Researcher: The target is a restriction endonuclease from the Terrabacteria group, possibly just one domain of it.

Target sequence: MGLFSKKKKDIHFEIVTGNDFEHIIAYYFQLTGAKKVEVSPPSNDGGKDVVFYEKKKKYIVECKKYTSQKIGRPKIQQFHSAIINENAAGGIFITTSYFTLAAIEYAQKHSIEIWDKDVLYTKLKKAKMNPRFHF

Starting minibinder: QPPLSSEEAHQRWVFYLFFKALLAENGISRASYRLALREVRRLFRQFGVSRRLARRYERYFRREYRKLRRQ

Modeller: All structures and binding outcomes here are computer predictions, not measurements.

Researcher: The first variant combines W13R and Q46E. The binder's Trp13, in helix 1, rests against the target's Asn19 and His23 and hydrogen-bonds to Asp20. Gln46, in helix 2, grazes the target's Lys128.

Modeller: It comes out ahead in the prediction and becomes the template, the best design so far, on which the next variant is built. The pose shifts. Arg13 keeps the His23 contact, hydrogen-bonds to Asn19 and forms a salt bridge with Asp20, while Glu46 has no steady partner. The charge pairing probably helps, though the substitutions aren't separated.

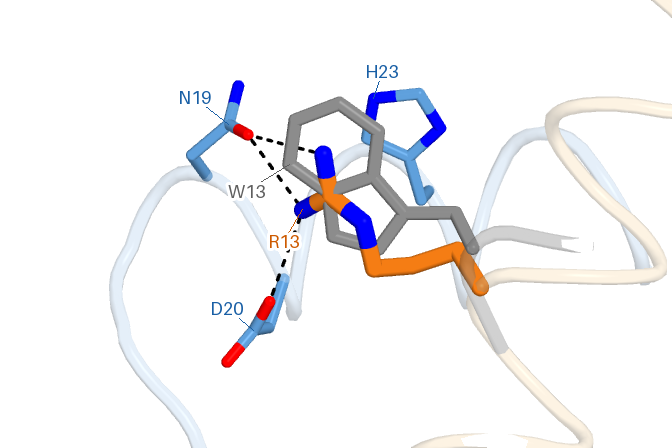
W13R beside the target's Asn19, Asp20 and His23, with the old side chain gray, the new one orange and target residues blue. Each close-up shows one of several predicted models, with close polar atoms joined by dashes; the text counts only contacts that most of the models share.

Researcher: What about E7R with V14D? The binder's Glu7 lies against the target's Gln30, hydrogen-bonding to it through its own backbone. Val14 sits among the target's Ile24, Tyr27, Met129 and Phe133.

Modeller: This falls far behind in the prediction, with no reliable pose. Burying aspartate in a hydrophobic patch is probably costly, but the charge reversal at 7 could also contribute.

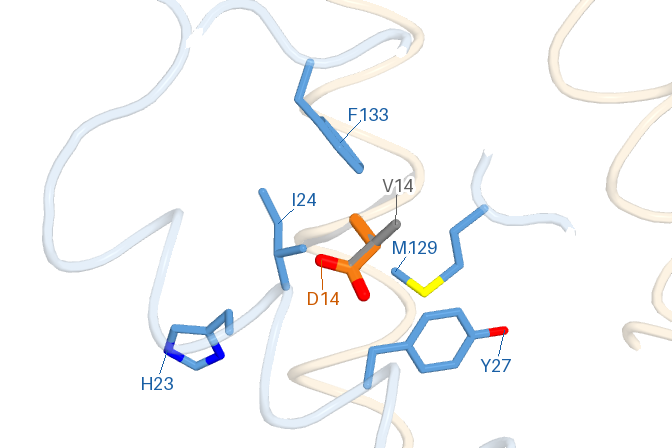
V14D overlaid on the template's pose, near the target's Ile24, Tyr27, Met129 and Phe133.

Researcher: Next are I28V and F47L. The binder's Ile28 is a loop residue with no steady target contact, and Phe47, in helix 2, leans on the target's Leu31.

Modeller: The prediction puts it far behind, and no dependable binding mode emerges. Leucine may cover the surface less well than an aromatic ring, or the smaller valine may disturb the binder's fold.

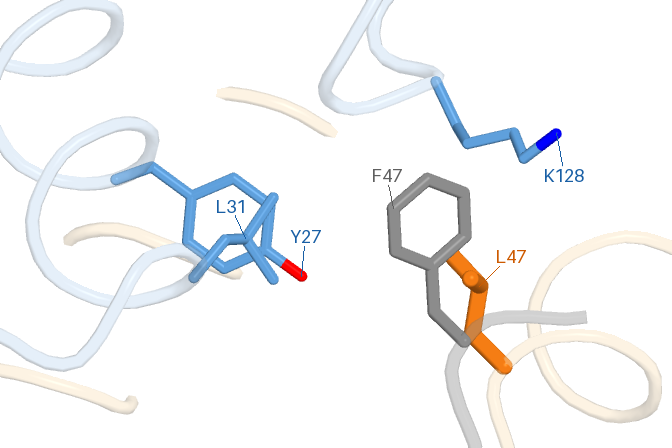
F47L overlaid on the template's pose, near the target's Tyr27, Leu31 and Lys128.

Researcher: And E7Q with V14L? Again, Glu7 meets the target's Gln30, and Val14 its hydrophobic patch around Ile24 and Tyr27.

Modeller: It finishes far behind in the prediction, without a convincing pose. Leucine is hydrophobic but larger than valine, so the site may be short of room. The substitution at 7 leaves that uncertain.

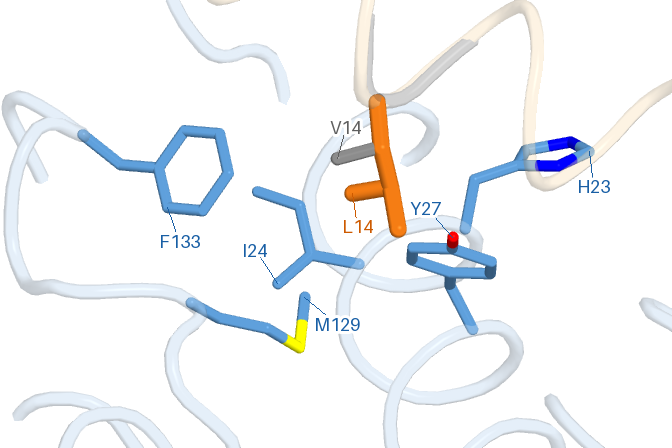
V14L overlaid on the template's pose, near the target's Ile24, Tyr27, Met129 and Phe133.

Researcher: Take L43E with F47W, both in helix 2. Leu43 brushes the target's Arg132, and Phe47 rests on its Leu31.

Modeller: The pair comes out behind in the prediction. The binder docks differently, with both new residues against the target's Leu3 and Trp47 also on Tyr27. The larger ring may not suit the original site, although the added charge could also be responsible.

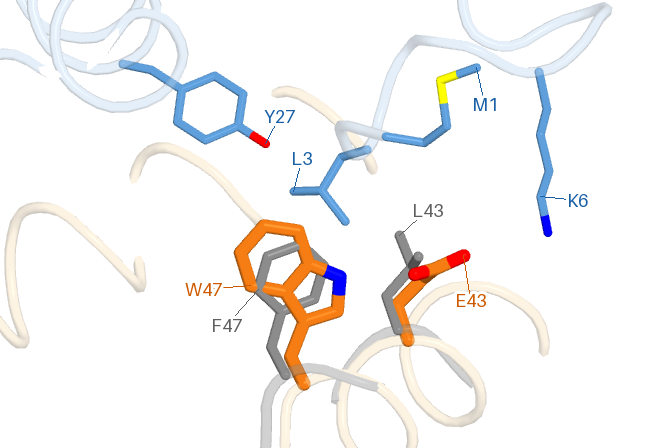
F47W and L43E with the old binder overlaid on the new pose, near the target's Met1, Leu3, Lys6 and Tyr27.

Researcher: What does A21S do? Ala21, in helix 1, only skims the target's Ile15.

Modeller: It moves ahead in the prediction and becomes the template. Ser21 lightly touches the target's His12 and Ile15, and the binder's Leu17 gains contact with the target's Val16. No new hydrogen bond appears, and these small changes don't clearly explain the gain.

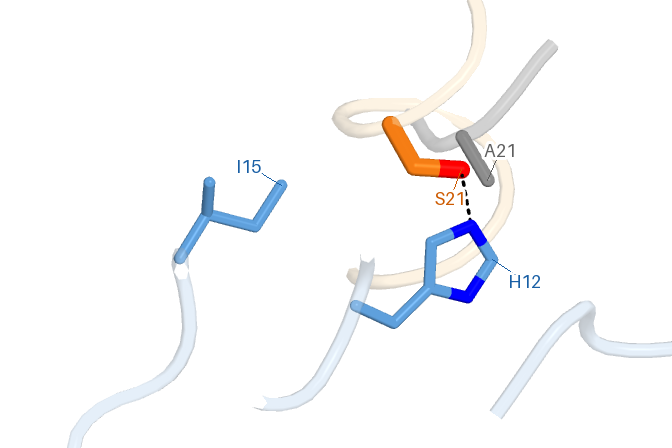
A21S beside the target's His12 and Ile15.

Researcher: Now R13T with L43N. Arg13 engages the target's Asn19, Asp20 and His23, while Leu43 now lies against its Arg132 and Phe133.

Modeller: In the prediction, this lands far behind. Thr13 keeps only His23, and Asn43 has no steady contact. As the pose shifts, the binder's Val14 loses the target's Phe133 and Phe135, and its Phe15 loses Tyr27. Short, neutral threonine cannot replace the salt bridge, a plausible cause alongside the lost packing.

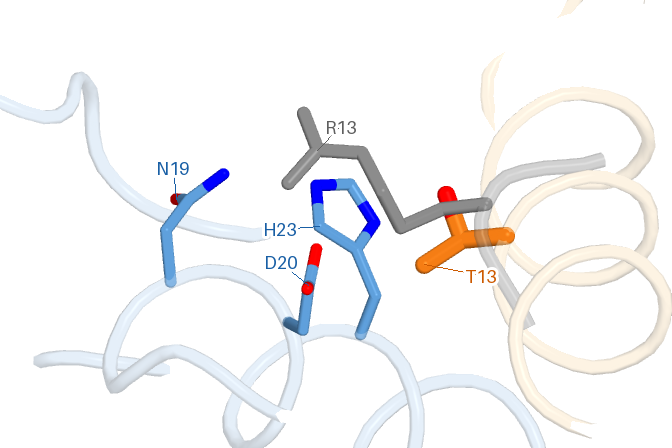
R13T beside the target's Asn19, Asp20 and His23.

Researcher: How about H10S and Q11E, in helix 1? His10 hydrogen-bonds to the target's His23 and Val37 backbone, and touches Ala26, Tyr27 and residues 37 to 39. Gln11 lies against the target's Tyr27 and hydrogen-bonds to it.

Modeller: Together they come out ahead in the prediction, giving a new template. Ser10 retains only His23, hydrogen bond included, and Glu11 keeps its predecessor's contacts. The pose shifts, and the binder's Glu7 gains hydrogen bonds to the target's backbone at Lys36 and Val37. Meanwhile, the binder's Ser6 loses a hydrogen bond to Glu38, and Val14 loses Phe133 and Phe135. A smaller residue at 10 may let the helix settle better, but neither substitution can claim the gain alone.

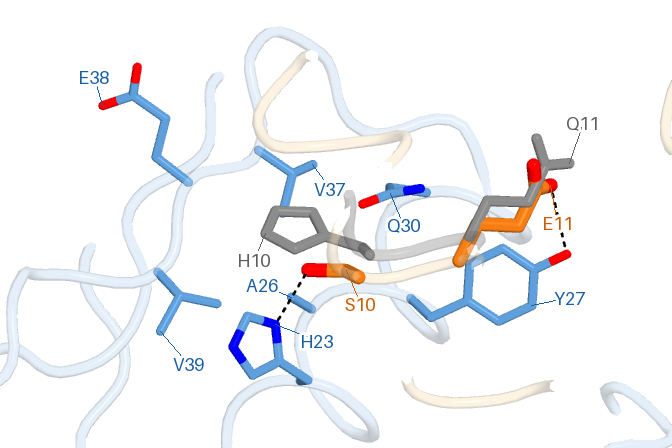
H10S and Q11E near the target's His23, Ala26, Tyr27, Gln30 and Val37 to Val39.

Researcher: Then S6V with E7N. Ser6 touches the target's Glu38, and Glu7 contacts Gln30 and the Lys36–Val37 backbone.

Modeller: That one slips behind in the prediction. In a shifted pose, Val6 still meets Glu38, while Asn7 keeps only Gln30. The lost backbone bonds might matter, but valine and asparagine are also both poor helix formers, so the cause is unclear.

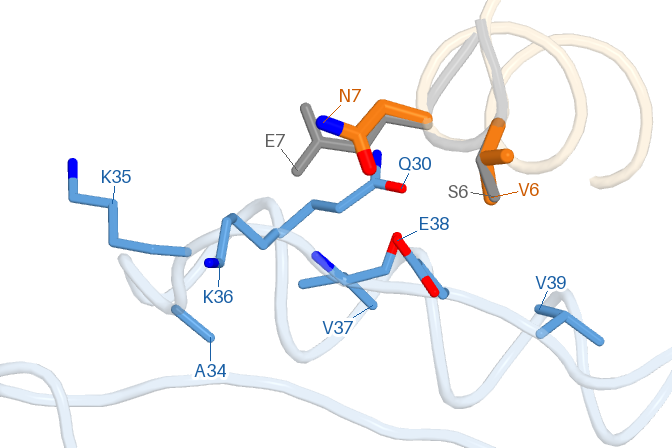
S6V and E7N near the target's Gln30, Lys36, Val37 and Glu38.

Researcher: What about S6P alone, at that same contact with the target's Glu38?

Modeller: The prediction is essentially unchanged, so the template stays. Pro6 still touches Glu38 after a shift in pose. Proline is often tolerated at the start of a helix, and serine's hydroxyl seems dispensable.

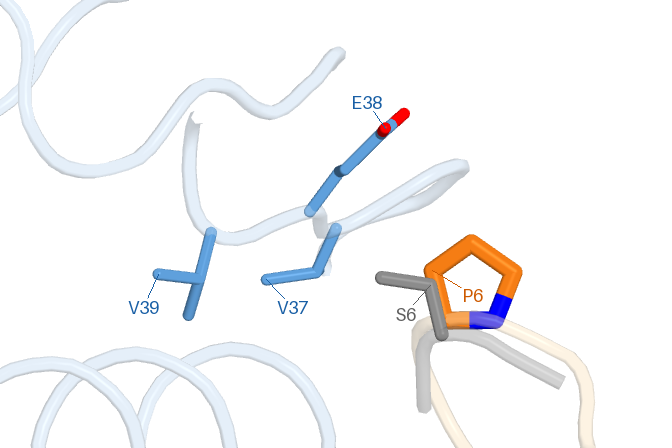
S6P beside the target's Val37, Glu38 and Val39.

Researcher: Consider L17S with E39I. Leu17, in helix 1, nestles against the target's Asp20, Ile24 and Phe133. Glu39, in helix 2, has no steady target contact.

Modeller: This variant trails far behind in the prediction and yields no trustworthy pose. Small, polar serine probably leaves the hydrophobic surface uncovered, though an effect of Ile39 cannot be excluded.

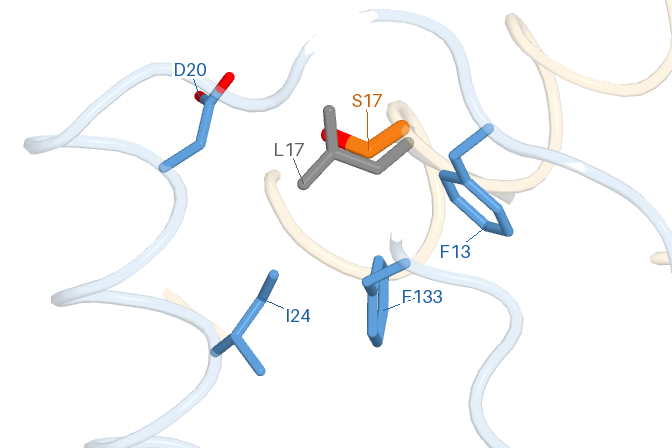
L17S overlaid on the template's pose, near the target's Phe13, Asp20, Ile24 and Phe133.

Researcher: And V14D by itself? Val14 currently contacts the target's Ile24, Tyr27 and Met129.

Modeller: It drops far behind in the prediction, with no reliable pose. Here the substitution is sufficient alone, probably because a carboxylate gives up water without finding a compensating charge in this patch.

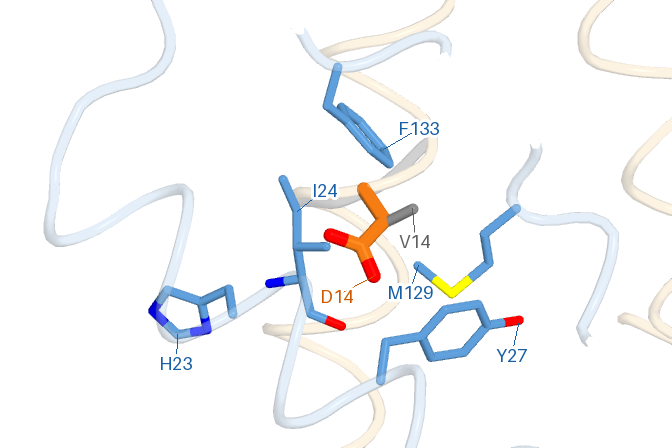
V14D alone, overlaid on the template's pose near the target's Ile24, Tyr27, Met129 and Phe133.

Researcher: Next come L35V and E46A, in helix 2. Leu35 touches the target's Leu3, and Glu46 grazes its Lys128.

Modeller: They come out level in the prediction and aren't kept. Neither new residue holds a steady contact, and in the shifted pose the binder's Phe18 leaves the target's Phe133. These contacts appear expendable.

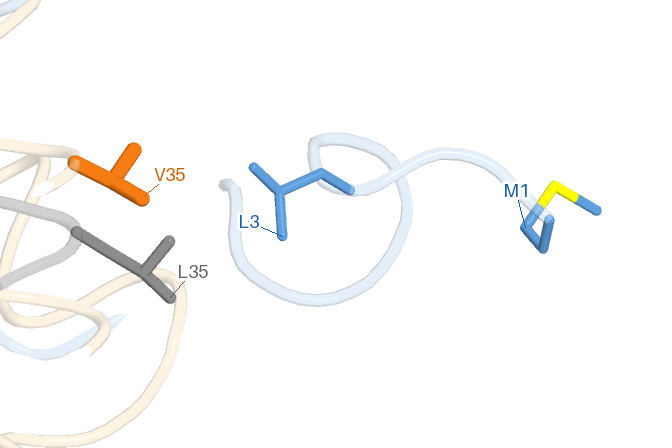
L35V beside the target's Met1 and Leu3.

Researcher: What of N26Q in helix 1 with E39N in helix 2? Neither original residue steadily touches the target.

Modeller: The prediction is about even, and the template stands. Neither replacement makes steady contact. A shift in pose trades some packing, with the binder's Val14 exchanging the target's Met129 for Phe133 and Phe135. Polar swaps away from the interface seem to cost little.

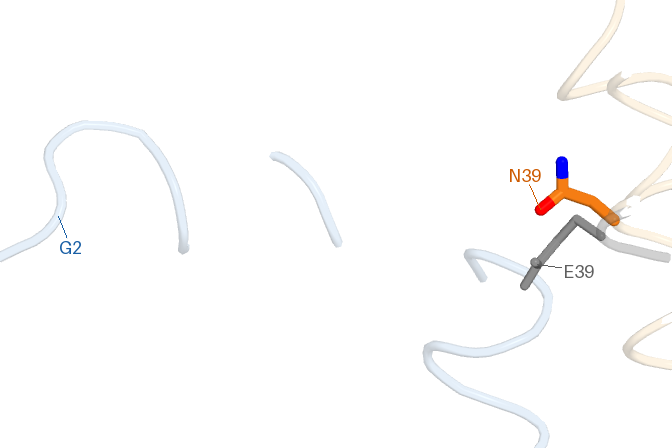
E39N with the target's Gly2.

Researcher: Take E7A with S21A. Glu7 contacts the target's Gln30, Lys36 and Val37, while Ser21 now has no steady partner.

Modeller: It ties in the prediction, so neither is carried forward. The pose shifts, Ala7 keeps just its backbone bond to Gln30, and Ala21 rests on the target's His12 and Phe13. Unless the substitutions offset each other, Glu7's side chain is optional, and its lost bonds alone wouldn't explain the Asn7 variant's result.

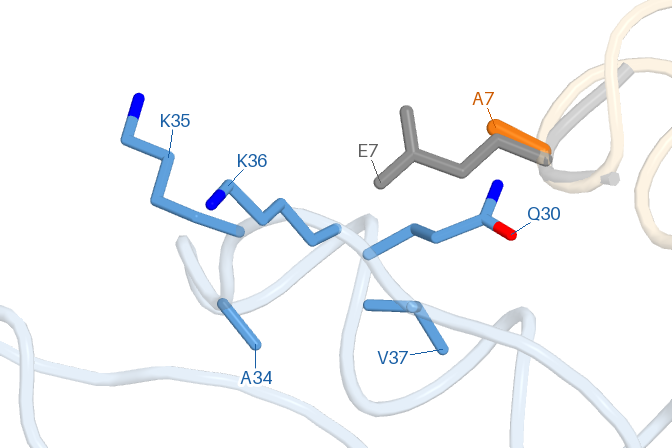
E7A near the target's Gln30, Lys36 and Val37.

Researcher: And S21A with F44M? Neither Ser21 nor Phe44, in helix 2, holds a steady target contact.

Modeller: Predicted binding stays about the same, leaving the template in place. Ala21 skims the target's His12 and Phe13, Met44 finds no partner, and the pose shifts. Serine's earlier advantage at 21 seems to depend on context.

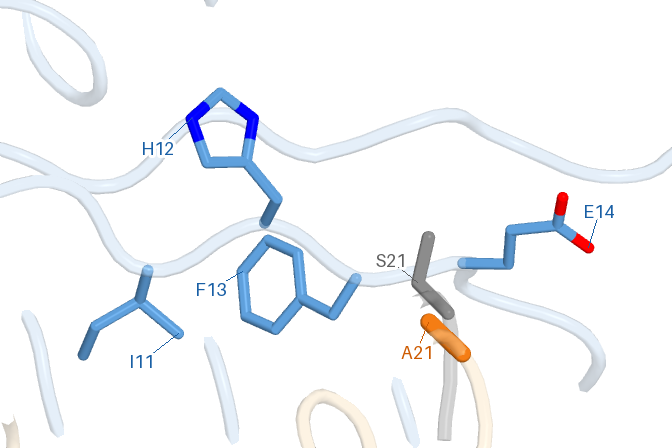
S21A near the target's Ile11, His12, Phe13 and Glu14.

Researcher: What happens with L43N alone? In this template, Leu43 has no steady target contact.

Modeller: It comes out neither ahead nor behind in the prediction and isn't kept. Asn43 hydrogen-bonds to the target's Arg132, and the shifted pose adds packing on Phe133 and Phe135, without net benefit. This points to R13T as the likelier cause of that earlier pair's large loss, although the template has changed since.

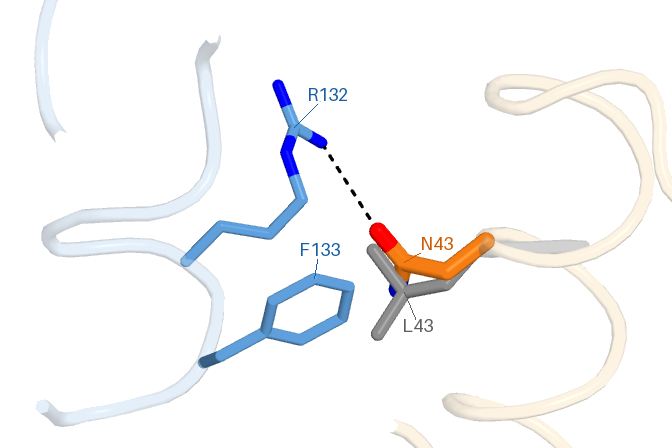
L43N beside the target's Arg132 and Phe133.

Researcher: Which design is best overall?

Modeller: The template carrying H10S, Q11E, W13R, A21S and Q46E. It comes out far ahead of the start in the prediction, with a confidently modelled interface.

Final sequence: QPPLSSEEASERRVFYLFFKSLLAENGISRASYRLALREVRRLFREFGVSRRLARRYERYFRREYRKLRRQ

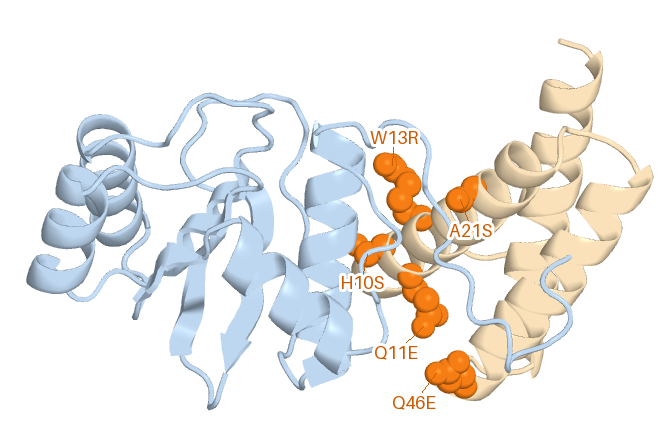
The final complex, with the target pale blue, the binder pale orange and side chains that differ from the start as orange spheres.

Researcher: So what does this target want from a binder?

Modeller: The predictions favor a helix laid along the target's Asn19 to Gln30, with a hydrophobic center and polar edges. On the binder, they favor compact valine at 14 against Ile24, Tyr27 and Met129, and leucine at 17 against Ile24 and Phe133. Arginine at 13 pairs with Asp20. Serine at 10 and glutamate at 11, favored together, hydrogen-bond to His23 and Tyr27. From helix 2, phenylalanine at 47 covers Tyr27 and Leu31. Binder positions 21, 26, 35, 43, 44 and 46 appear more forgiving.

The clearest thing to avoid is aspartate at 14. With less certainty, since these came in pairs, the predictions also disfavor leucine at 14, serine at 17, threonine at 13, leucine or tryptophan at 47, and valine at 6 combined with asparagine at 7.